# Fitting a Three-Helix Face to a DUF6714 Protein, One Substitution at a Time

The target is a DUF6714 family protein from Verrucomicrobium, possibly one domain of a longer chain. The binder is a 92-residue minibinder. The structures and the binding changes described here all come from computational prediction; nothing was measured at the bench.

Target sequence: MSSPSPERITEFRARSNDGVVMGDAEIPAPGEQRAQQIIEMIDAAFSRVTLGNGIGLHQAQGLDDYADERTCAALRAKDEKADWHRIDRNTLNACHSSLSFFDGEGMRFHLPAFLIASLLQDEDYGTIYRLTDLSSHNLEKFKLLDLAQRESVRCYIHHLTNSPDCRIKQKEAVQALAYWSLPAP

Starting binder sequence: MEEEVEALIELVDFIIEYAEENEGDIGNPIYIDLFFLLQNDPEFANLFQEAIKAMVEFEENEEDEELEEEVEELKDEIMEIFLEFLKERKKQ

Structure prediction before any mutation:
């Protein structure tokens, strides 16, 4: 498999950002430049991940809505399974509760989409709270992440918790950063 | 794994509470310095992981006085390094 394609991440960003492009004369603020570096890191770390047998995006939202197994199977049938870059912003917004209902494969496949959308939109879809919840139930969702994937998540958490707008309590942020700084158990 | 995460949380709480009690108000976010050492000092990171392992083993064998001493010695060593780092940061 080749390195991540710039076209794939460019398309995803356009879907997430309404296609607005900064002009050549604009210089990004330092925080925007940091966010762009983290986006590239996330894309590199997750670029080849597929859904496999994981829970799909609409499937997970169906679970939150108490849909029966037949309905959830129908929802999964239409979910993106091969390339998380194809998931658009409106779908992520409509399915933001899905972060609570993924299994390990589902989380590994969808997490990069939510991380990047969070960095581009200045709004929190609950992603930071999922990453800073150190309960064993929640952490099981991240067991499949490899070292590069974990490092990109750590950088994301560090970036958001250093923001003056951070809503995560300082102690919770430190505990989470310590966890994400160590190798997976 | 659940035991390791619980030990990690306990160790982080211990480090922060100890630093606040022993150095008072040091004027900067303690957690940034803890994170910096975990990322950039492999020997500190190894001590941190060894302490977590020892704490988990002690929880499984609470009568073992050697494990209790090992946990206390690792915590003391961690705090010696961490408090020294905080003091050097203040001088700068």
């Amino acid at each position: 498999m080749s390195s991540p394609s710039p076209e794939r991440i460019t398309e995803f960003r356009a879907r997430s950002n309404d296609g607005v492009v900064m002009g050549d004369a604009e210089i990004p603020a330092p925080g925007e430049q940091r966010a762009q570096q983290i986006i590239e890191m996330i894309d590199a770390a997750f670029s080849r991940v597929t859904l496999g047998n994981g829970i799909g995006l609409h499937q997970a939202q169906g679970l939150d809505d108490y849909a029966d197994e037949r309905t959830c199977a129908a929802l999964r049938a239409k979910d993106e399974k091969a390339d998380w870059h194809r998931i658009d912003r409106n779908t992520l917004n409509a399915c933001h509760s899905s972060l609570s209902f993924f299994d390990g494969e589902g989380m590994r496949f969808h997490l990069p989409a939510f991380l990047i959308a969070s960095l581009l939109q200045d709004e929190d879809y609950g992603t930071i709270y999922r990453l800073t919840d150190l309960s064993s139930h929640n952490l099981e969702k991240f067991k499949l992440l490899d070292l590069a994937q974990r490092e990109s998540v750590r950088c994301y958490i560090h970036h958001l918790t250093n923001s003056p707008d951070c809503r995560i309590k300082q102690k919770e942020a430190v505990q989470a950063l310590a966890y994400w700084s160590l190798p997976a158990p | 794994m659940e035991e390791e995460v619980e030990a990690l949380i306990e160790l982080v709480d211990f480090i922060i509470e100890y630093a606040e009690e022993n150095e008072g108000d040091i004027g900067n976010p303690i957690y940034i310095d803890l994170f910096f050492l975990l990322q950039n000092d492999p020997e500190f990171a190894n001590l941190f992981q060894e302490a977590i392992k020892a704490m988990v083993e002690f929880e499984e064998n609470e009568e073992d006085e050697e494990l209790e001493e090992e946990v206390e010695e690792l915590k003391d060593e961690i705090m010696e390094i961490f408090l020294e780092f905080l003091k050097e940061r203040k001088k700068q």

The starting design lays its first three helices against the target. From helix 1, Glu2 sits against the target's Ser136, Val5 against its Leu134 and Leu139, and Leu8 against its Ala178 and Tyr179. Ile9 and Val12 share the target's Gln175, with Ile9 also reaching Leu134. Asp13 pairs its negative charge with the target's Lys171 and hydrogen-bonds to Gln175.

From helix 2, Tyr31 covers the target's Gln170 and Val174, Phe35 lies on Arg154, His158 and Leu177, Leu38 meets Ala178, and Gln39 hydrogen-bonds to Arg154. Helix 3 adds a small patch, Phe48 and Gln49, on the target's Leu182. Each mutant below is compared with the baseline, meaning the best design so far.

## P29A

Position 29 is in helix 2, and this substitution trades proline for the small, flexible-backboned alanine. The binder with P29A should bind the target about as avidly as the baseline, according to the prediction, so the baseline stays as it was.

Neither Pro29 nor Ala29 makes a steady contact with the target. The modelled pose shifts somewhat, but with no direct role at the interface, a neutral result here is unsurprising.

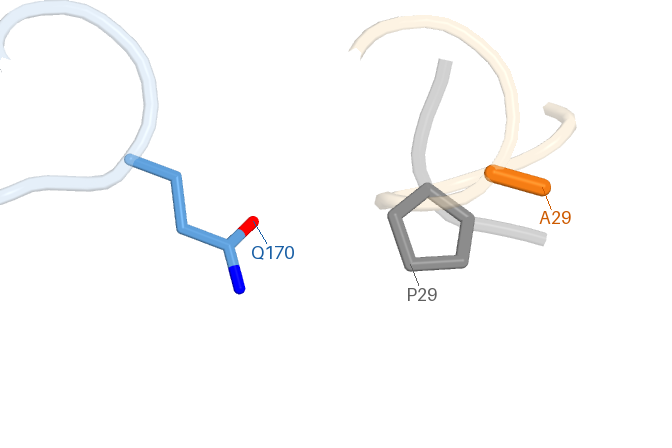
P29A in close-up, old side chain gray and new one orange, with the target's Gln170 in blue. Only one of the repeated predictions is pictured each time, with dashes for its possible hydrogen bonds; the description keeps to bonds found in a majority of the models.

## Q49Y

Gln49 is in helix 3, where it rests on the target's Leu182. Here it becomes tyrosine, which is larger and aromatic. When Q49Y is applied, contact with the target is predicted to persist at about the same strength, and the baseline is kept.

Tyr49 still covers the target's Leu182 and adds a hydrogen bond to the backbone of Ala178. The pose shifts too: the binder's Leu8, Tyr31 and Leu34 pick up contacts with the target's Gln175, Lys171 and Val174, while Phe48 lets go of Leu182. The gains and the loss may roughly cancel.

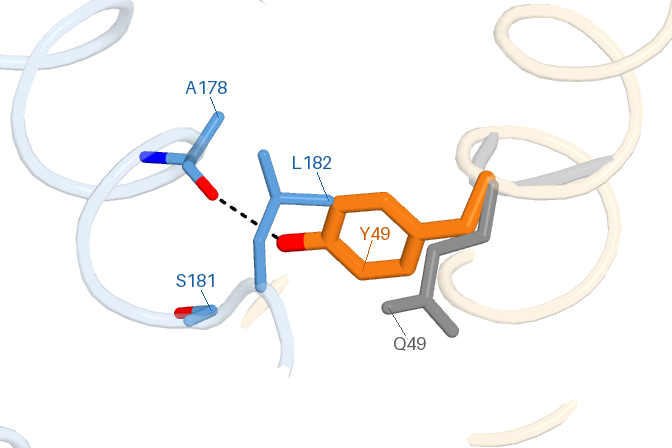
Q49Y, with the old binder laid onto the new pose, near the target's Ala178, Ser181 and Leu182.

## Y31F

Tyr31 is in helix 2, against the target's Gln170 and Val174. Phenylalanine keeps the aromatic ring and drops the hydroxyl. Engineered into the baseline, Y31F is predicted to preserve binding to the target at about the same level, and it is not carried forward.

Phe31 touches the same two target residues as before. The likely inference is that the ring matters here more than the hydroxyl. The pose moves a little, bringing the binder's Leu38 and Gln39 to the target's Ser181, with no clear predicted benefit.

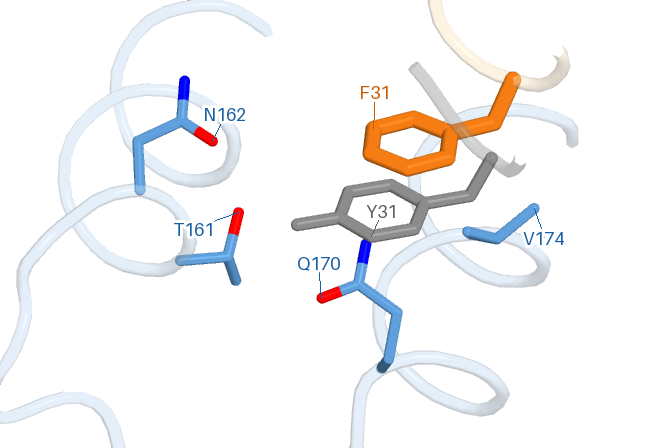
Y31F beside the target's Thr161, Asn162, Gln170 and Val174.

## I52Y

Ile52 is in helix 3, at the margin of the interface, and only grazes the target's Leu182. The substitution puts a bulky tyrosine there. I52Y — predicted call: worse. The baseline stands.

With Tyr52 the model no longer settles on a placement it trusts, so there are no new contacts to interpret. Tyrosine's extra size may be hard to fit at this edge, but the prediction does not show how.

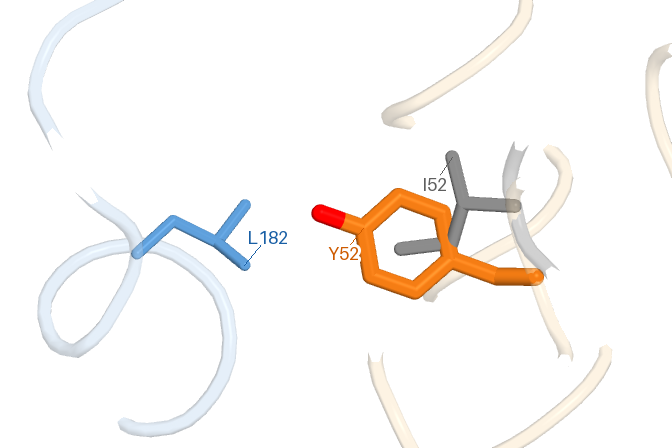
I52Y near the target's Leu182.

## L8V

Leu8 is in helix 1, on the target's Ala178 and Tyr179. Valine is also greasy, but shorter. Once L8V is made, the binder is predicted to grip the target more loosely than the baseline does, and the substitution is dropped.

Again the model gives no trustworthy placement, so the contacts of Val8 cannot be read. A plausible reason is that valine is too small to fill the space leucine occupied.

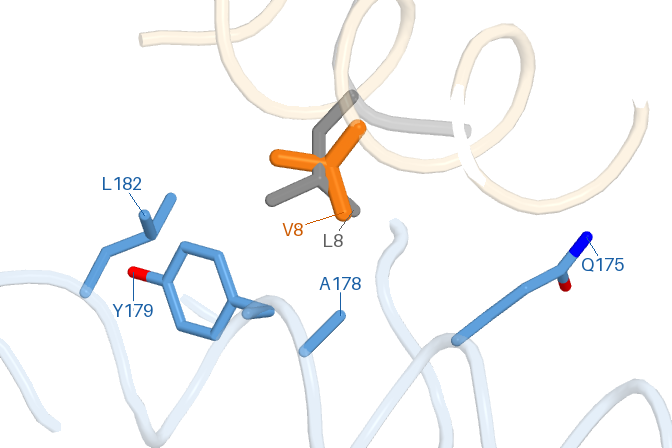
L8V with the target's Gln175, Ala178, Tyr179 and Leu182.

## I9K

Ile9 is in helix 1, one residue along from Leu8, and touches the target's Leu134 and Gln175. Lysine replaces a purely greasy side chain with a long, positively charged one. With I9K installed, the binder is predicted to prove a far superior binder, and this mutant becomes the new baseline.

Lys9 meets the same two target residues as Ile9 did, so its own contacts don't account for so large a gain. The pose also shifts: the binder's Leu38 now reaches the target's Ser181, and Gln39 hydrogen-bonds to Glu151. Those changes may contribute, but the cause stays open.

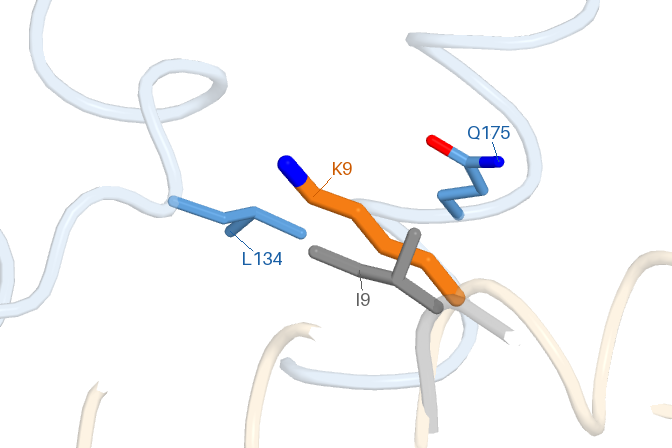
I9K beside the target's Leu134 and Gln175.

## Q49S

Back in helix 3, Gln49 still lies on the target's Leu182. Serine is polar too, but much smaller. The binder with Q49S should bind the target far less avidly than the baseline, by prediction, and the baseline is unchanged.

Ser49 hardly reaches the target's Leu182. Its small size is the likely problem, since the larger Tyr49 kept that contact and held its predicted binding.

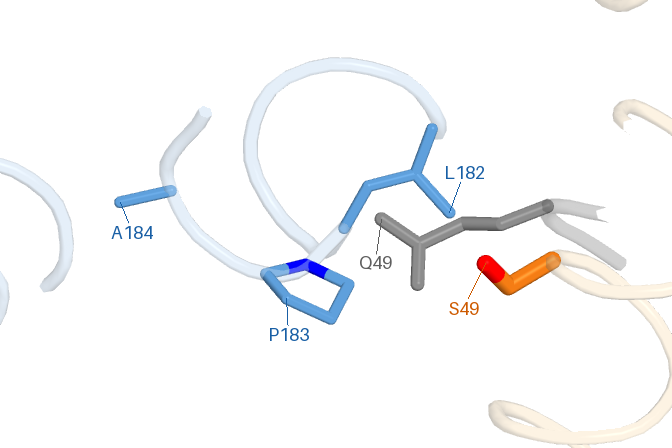
Q49S near the target's Leu182, Pro183 and Ala184.

## F48I

Phe48 is the neighbor of Gln49 in helix 3 and shares the target's Leu182. Isoleucine is greasy but has no aromatic ring. When F48I is applied, contact with the target is predicted to weaken, and Phe48 stays.

Ile48 makes only marginal contact with the target's Leu182. Elsewhere, the binder's Val5, Leu8 and Tyr31 gain target contacts, while Met1 and Gln39 lose theirs to Ser136 and Ser181. The smaller side chain probably covers Leu182 less well, and the gains don't make up for it in the prediction.

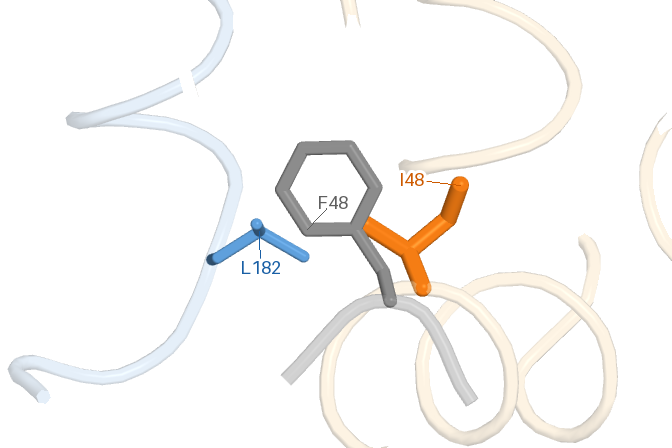
F48I facing the target's Leu182.

## F35Y

Phe35 is in the middle of helix 2. In the current baseline it lies on the target's Val174, Leu177 and Ala178. Tyrosine adds a hydroxyl to the same ring. Engineered into the baseline, F35Y is predicted to loosen binding to the target, so Phe35 is retained.

Tyr35 does gain a hydrogen bond to the target's Arg154, and it touches His158 and Leu177. It gives up Val174 and Ala178, however, and the binder's Gln39 loses its hydrogen bond to the target's Glu151. One new polar contact seems not to repay those losses.

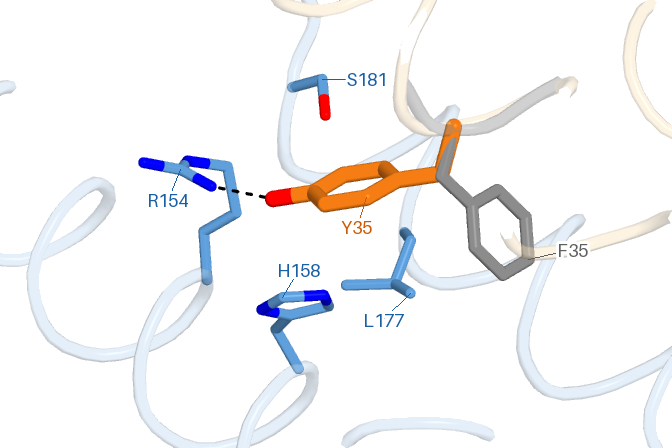
F35Y, with the old binder laid onto the new pose, around the target's Arg154, His158, Leu177 and Ser181.

## V12I

Val12 is in helix 1, against the target's Val174 and Gln175. Isoleucine is one carbon larger and equally greasy. V12I — predicted call: far worse. The baseline keeps Val12.

Ile12 holds on to the target's Gln175 but loses Val174. Next to it, the binder's Asp13 loses its hydrogen bond to Gln175. The extra bulk may crowd a close-fitting spot, which would explain how so modest a substitution disturbs its neighbor.

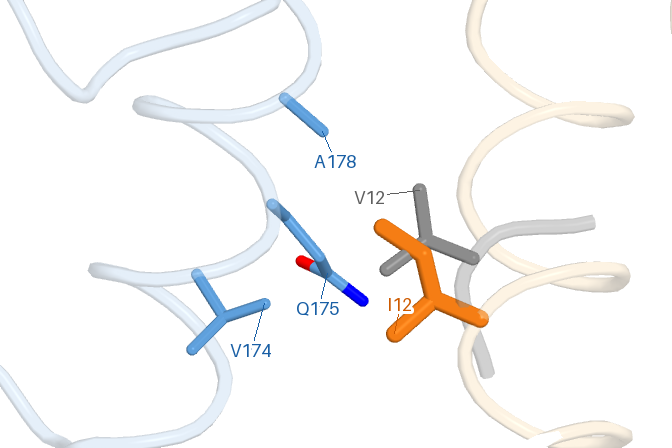
V12I beside the target's Val174, Gln175 and Ala178.

## F35E

This substitution returns to position 35 in helix 2, where Phe35 lies on the target's Val174, Leu177 and Ala178. Glutamate swaps the ring for a negative charge. Once F35E is made, the binder is predicted to grip the target more tightly than the baseline does, so the baseline now carries both Lys9 and Glu35.

Glu35 forms a salt bridge with the target's Arg154 and a hydrogen bond to His158, while still touching Leu177. Opposite charges attract, which probably favors glutamate here; tyrosine reached the same arginine without a charge to offer it.

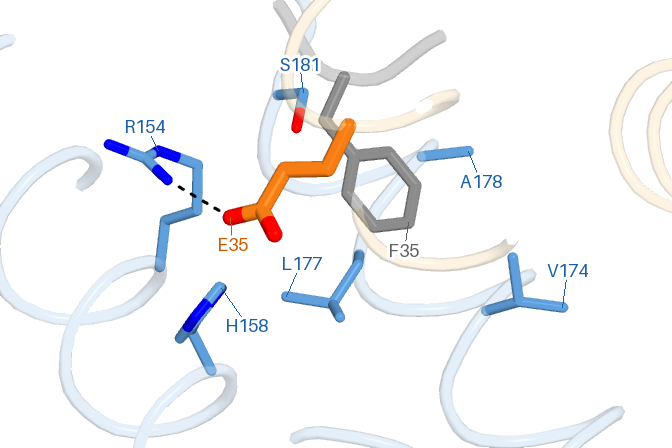
F35E among the target's Arg154, His158, Val174, Leu177, Ala178 and Ser181.

## Q39M

Gln39 is in helix 2, with its side chain hydrogen-bonded to the target's Arg154 and to the backbone of Ser181. Methionine is similar in length but cannot make such bonds. With Q39M installed, the binder is predicted to prove an inferior binder, and Gln39 stays.

Met39 still lies against the target's Arg154 and Ser181, but both hydrogen bonds are gone. Contact alone appears not to replace what the polar group supplied.

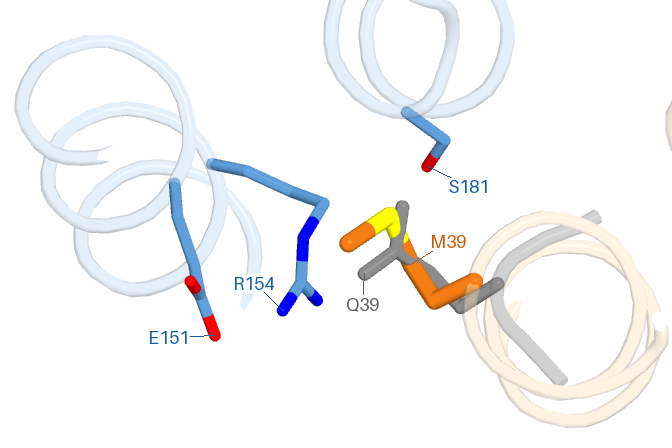
Q39M near the target's Glu151, Arg154 and Ser181.

## L8V, with Lys9 and Glu35 in place

The leucine-to-valine substitution in helix 1 is tried again, now in the current baseline. Leu8 still covers the target's Ala178 and Tyr179. The binder with L8V should bind the target less avidly than the baseline, the prediction says, and Leu8 remains.

This time the contacts can be read. Val8 keeps the target's Tyr179 but loses Ala178, which fits the idea that valine is too short for this position.

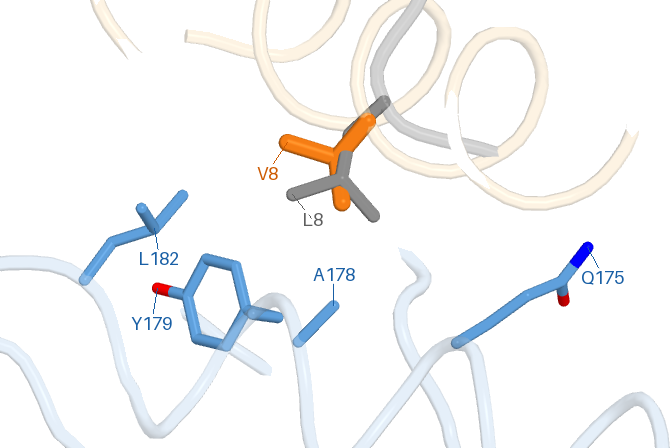
L8V in the newer baseline, with the target's Gln175, Ala178, Tyr179 and Leu182.

## I52V

Ile52, in helix 3, makes no steady target contact in the current baseline. Valine trims it slightly. When I52V is applied, contact with the target is predicted to persist about unchanged, and the baseline is kept.

Val52 has no steady contact with the target either. A small trim at a position outside the main contact surface would be expected to matter little.

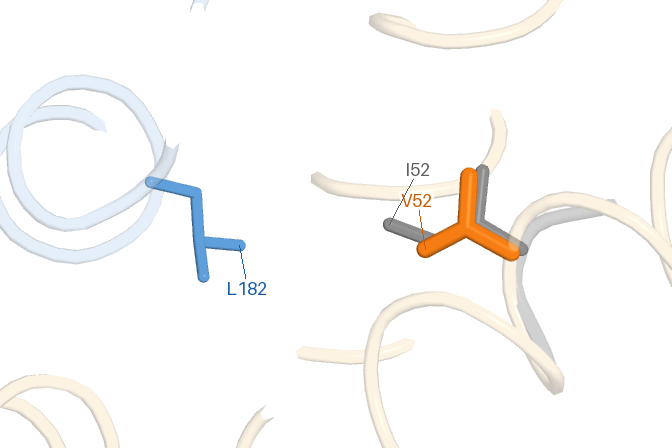
I52V, with the target's Leu182 nearby.

## Q49H

Gln49 in helix 3 is still on the target's Leu182. Histidine brings a polar ring. Engineered into the baseline, Q49H is predicted to loosen binding to the target, and Gln49 is kept.

His49 touches the target's Pro183 instead of Leu182. Losing Leu182 also went with the poor result for Ser49, whereas Tyr49 kept that residue and broke even.

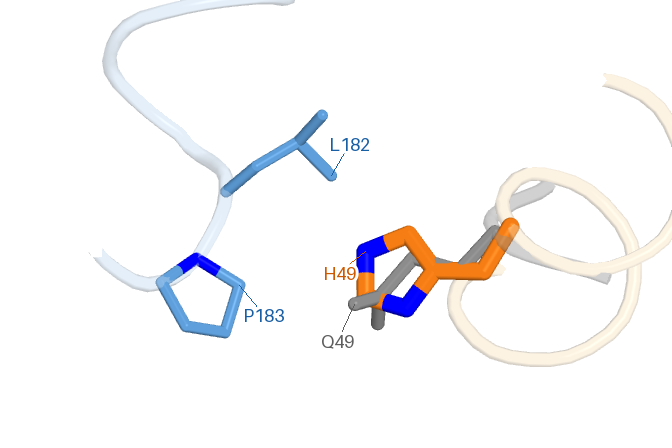
Q49H by the target's Leu182 and Pro183.

## N28D

Asn28, in helix 2, has no steady contact with the target. Aspartate is about the same size but negatively charged. N28D — predicted call: no real difference. The baseline is unchanged.

Asp28 only brushes the target's Gln170. That residue carries no charge, so the new negative charge has no obvious partner there.

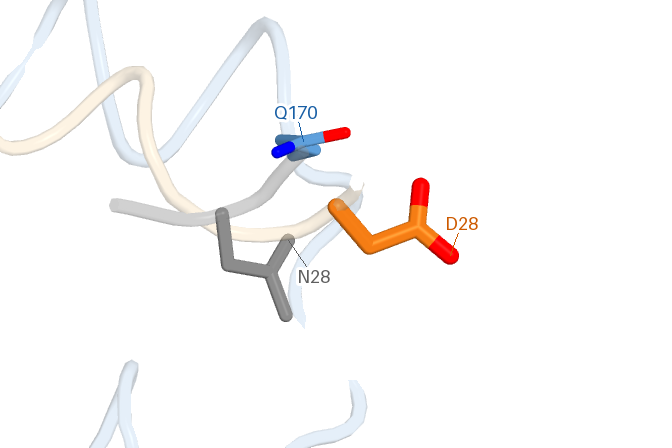
N28D near the target's Gln170.

## K9I

This mutant puts the original isoleucine back at position 9 in helix 1, while Glu35 stays. Once K9I is made, the binder is predicted to grip the target about as tightly as the baseline does, and the baseline keeps Lys9.

Ile9 and Lys9 touch the same target residues, Leu134 and Gln175. The large gain predicted for lysine earlier does not reappear as a loss when it is removed, so that gain may have depended on the rest of the design.

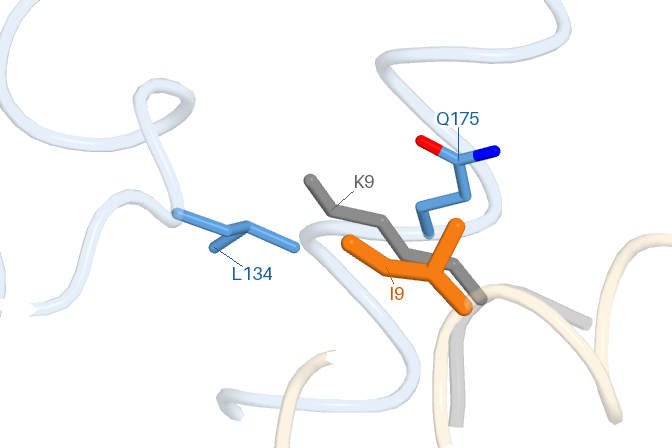
K9I beside the target's Leu134 and Gln175.

## L38V

Leu38 is in helix 2, on the target's Ala178 and Ser181. Valine is the shorter greasy choice. With L38V installed, the binder is predicted to prove an inferior binder, and Leu38 stays.

Val38 keeps the target's Ser181 and picks up Leu182, but loses Ala178. The binder's Phe48 moves onto Ala178, while Gln39 exchanges its hydrogen bond to the Ser181 backbone for one to Glu151. The shorter side chain probably leaves the original surface less well covered.

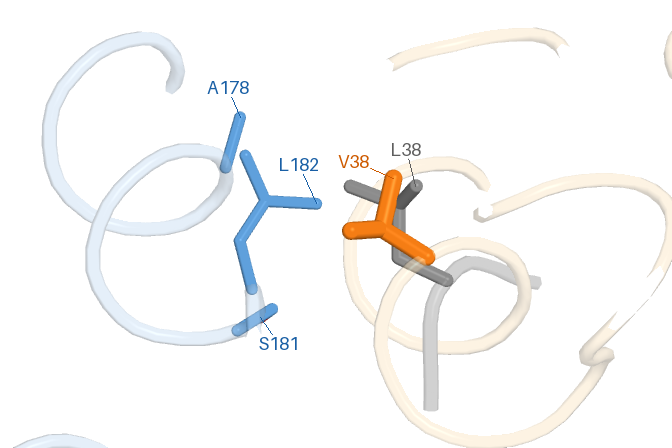
L38V with the target's Ala178, Ser181 and Leu182.

## The final design

The overall best is the starting design with two substitutions, I9K and F35E. It is predicted to bind far better than the start, and its modelled interface is a confident one.

Final binder sequence: MEEEVEALKELVDFIIEYAEENEGDIGNPIYIDLEFLLQNDPEFANLFQEAIKAMVEFEENEEDEELEEEVEELKDEIMEIFLEFLKERKKQ

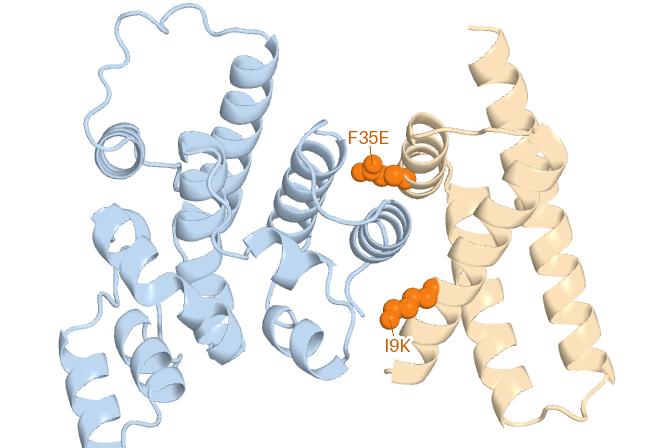
The whole final complex, target pale blue and binder pale orange, with the side chains that differ from the start shown as orange spheres.

## What this target wants from a binder

The predictions favor a greasy helix 1 of exact size. Leucine at position 8 suits the target's Ala178 and Tyr179, and valine fell short in both baselines. Position 12 favors valine over the larger isoleucine. Position 9 is less settled: lysine looked far better at first, yet isoleucine did about as well once Glu35 was present. Asp13, which pairs with the target's Lys171, was never varied, but its charge makes sense there.

In helix 2, position 35 favors a negative charge facing the target's Arg154, with phenylalanine next and tyrosine behind it. Position 39 favors glutamine, whose side chain can hydrogen-bond to Arg154 and the Ser181 backbone. Position 38 favors leucine over valine, and position 31 needs an aromatic ring, with or without its hydroxyl, as far as these two variants show.

In helix 3, the target's Leu182 wants cover: phenylalanine at 48, and glutamine or tyrosine at 49. The predictions advise against shrinking either side chain, against histidine at 49, and against a bulky tyrosine at 52. Positions 28 and 29, away from the main contacts, tolerated the single change tried at each and offer little to gain on this evidence.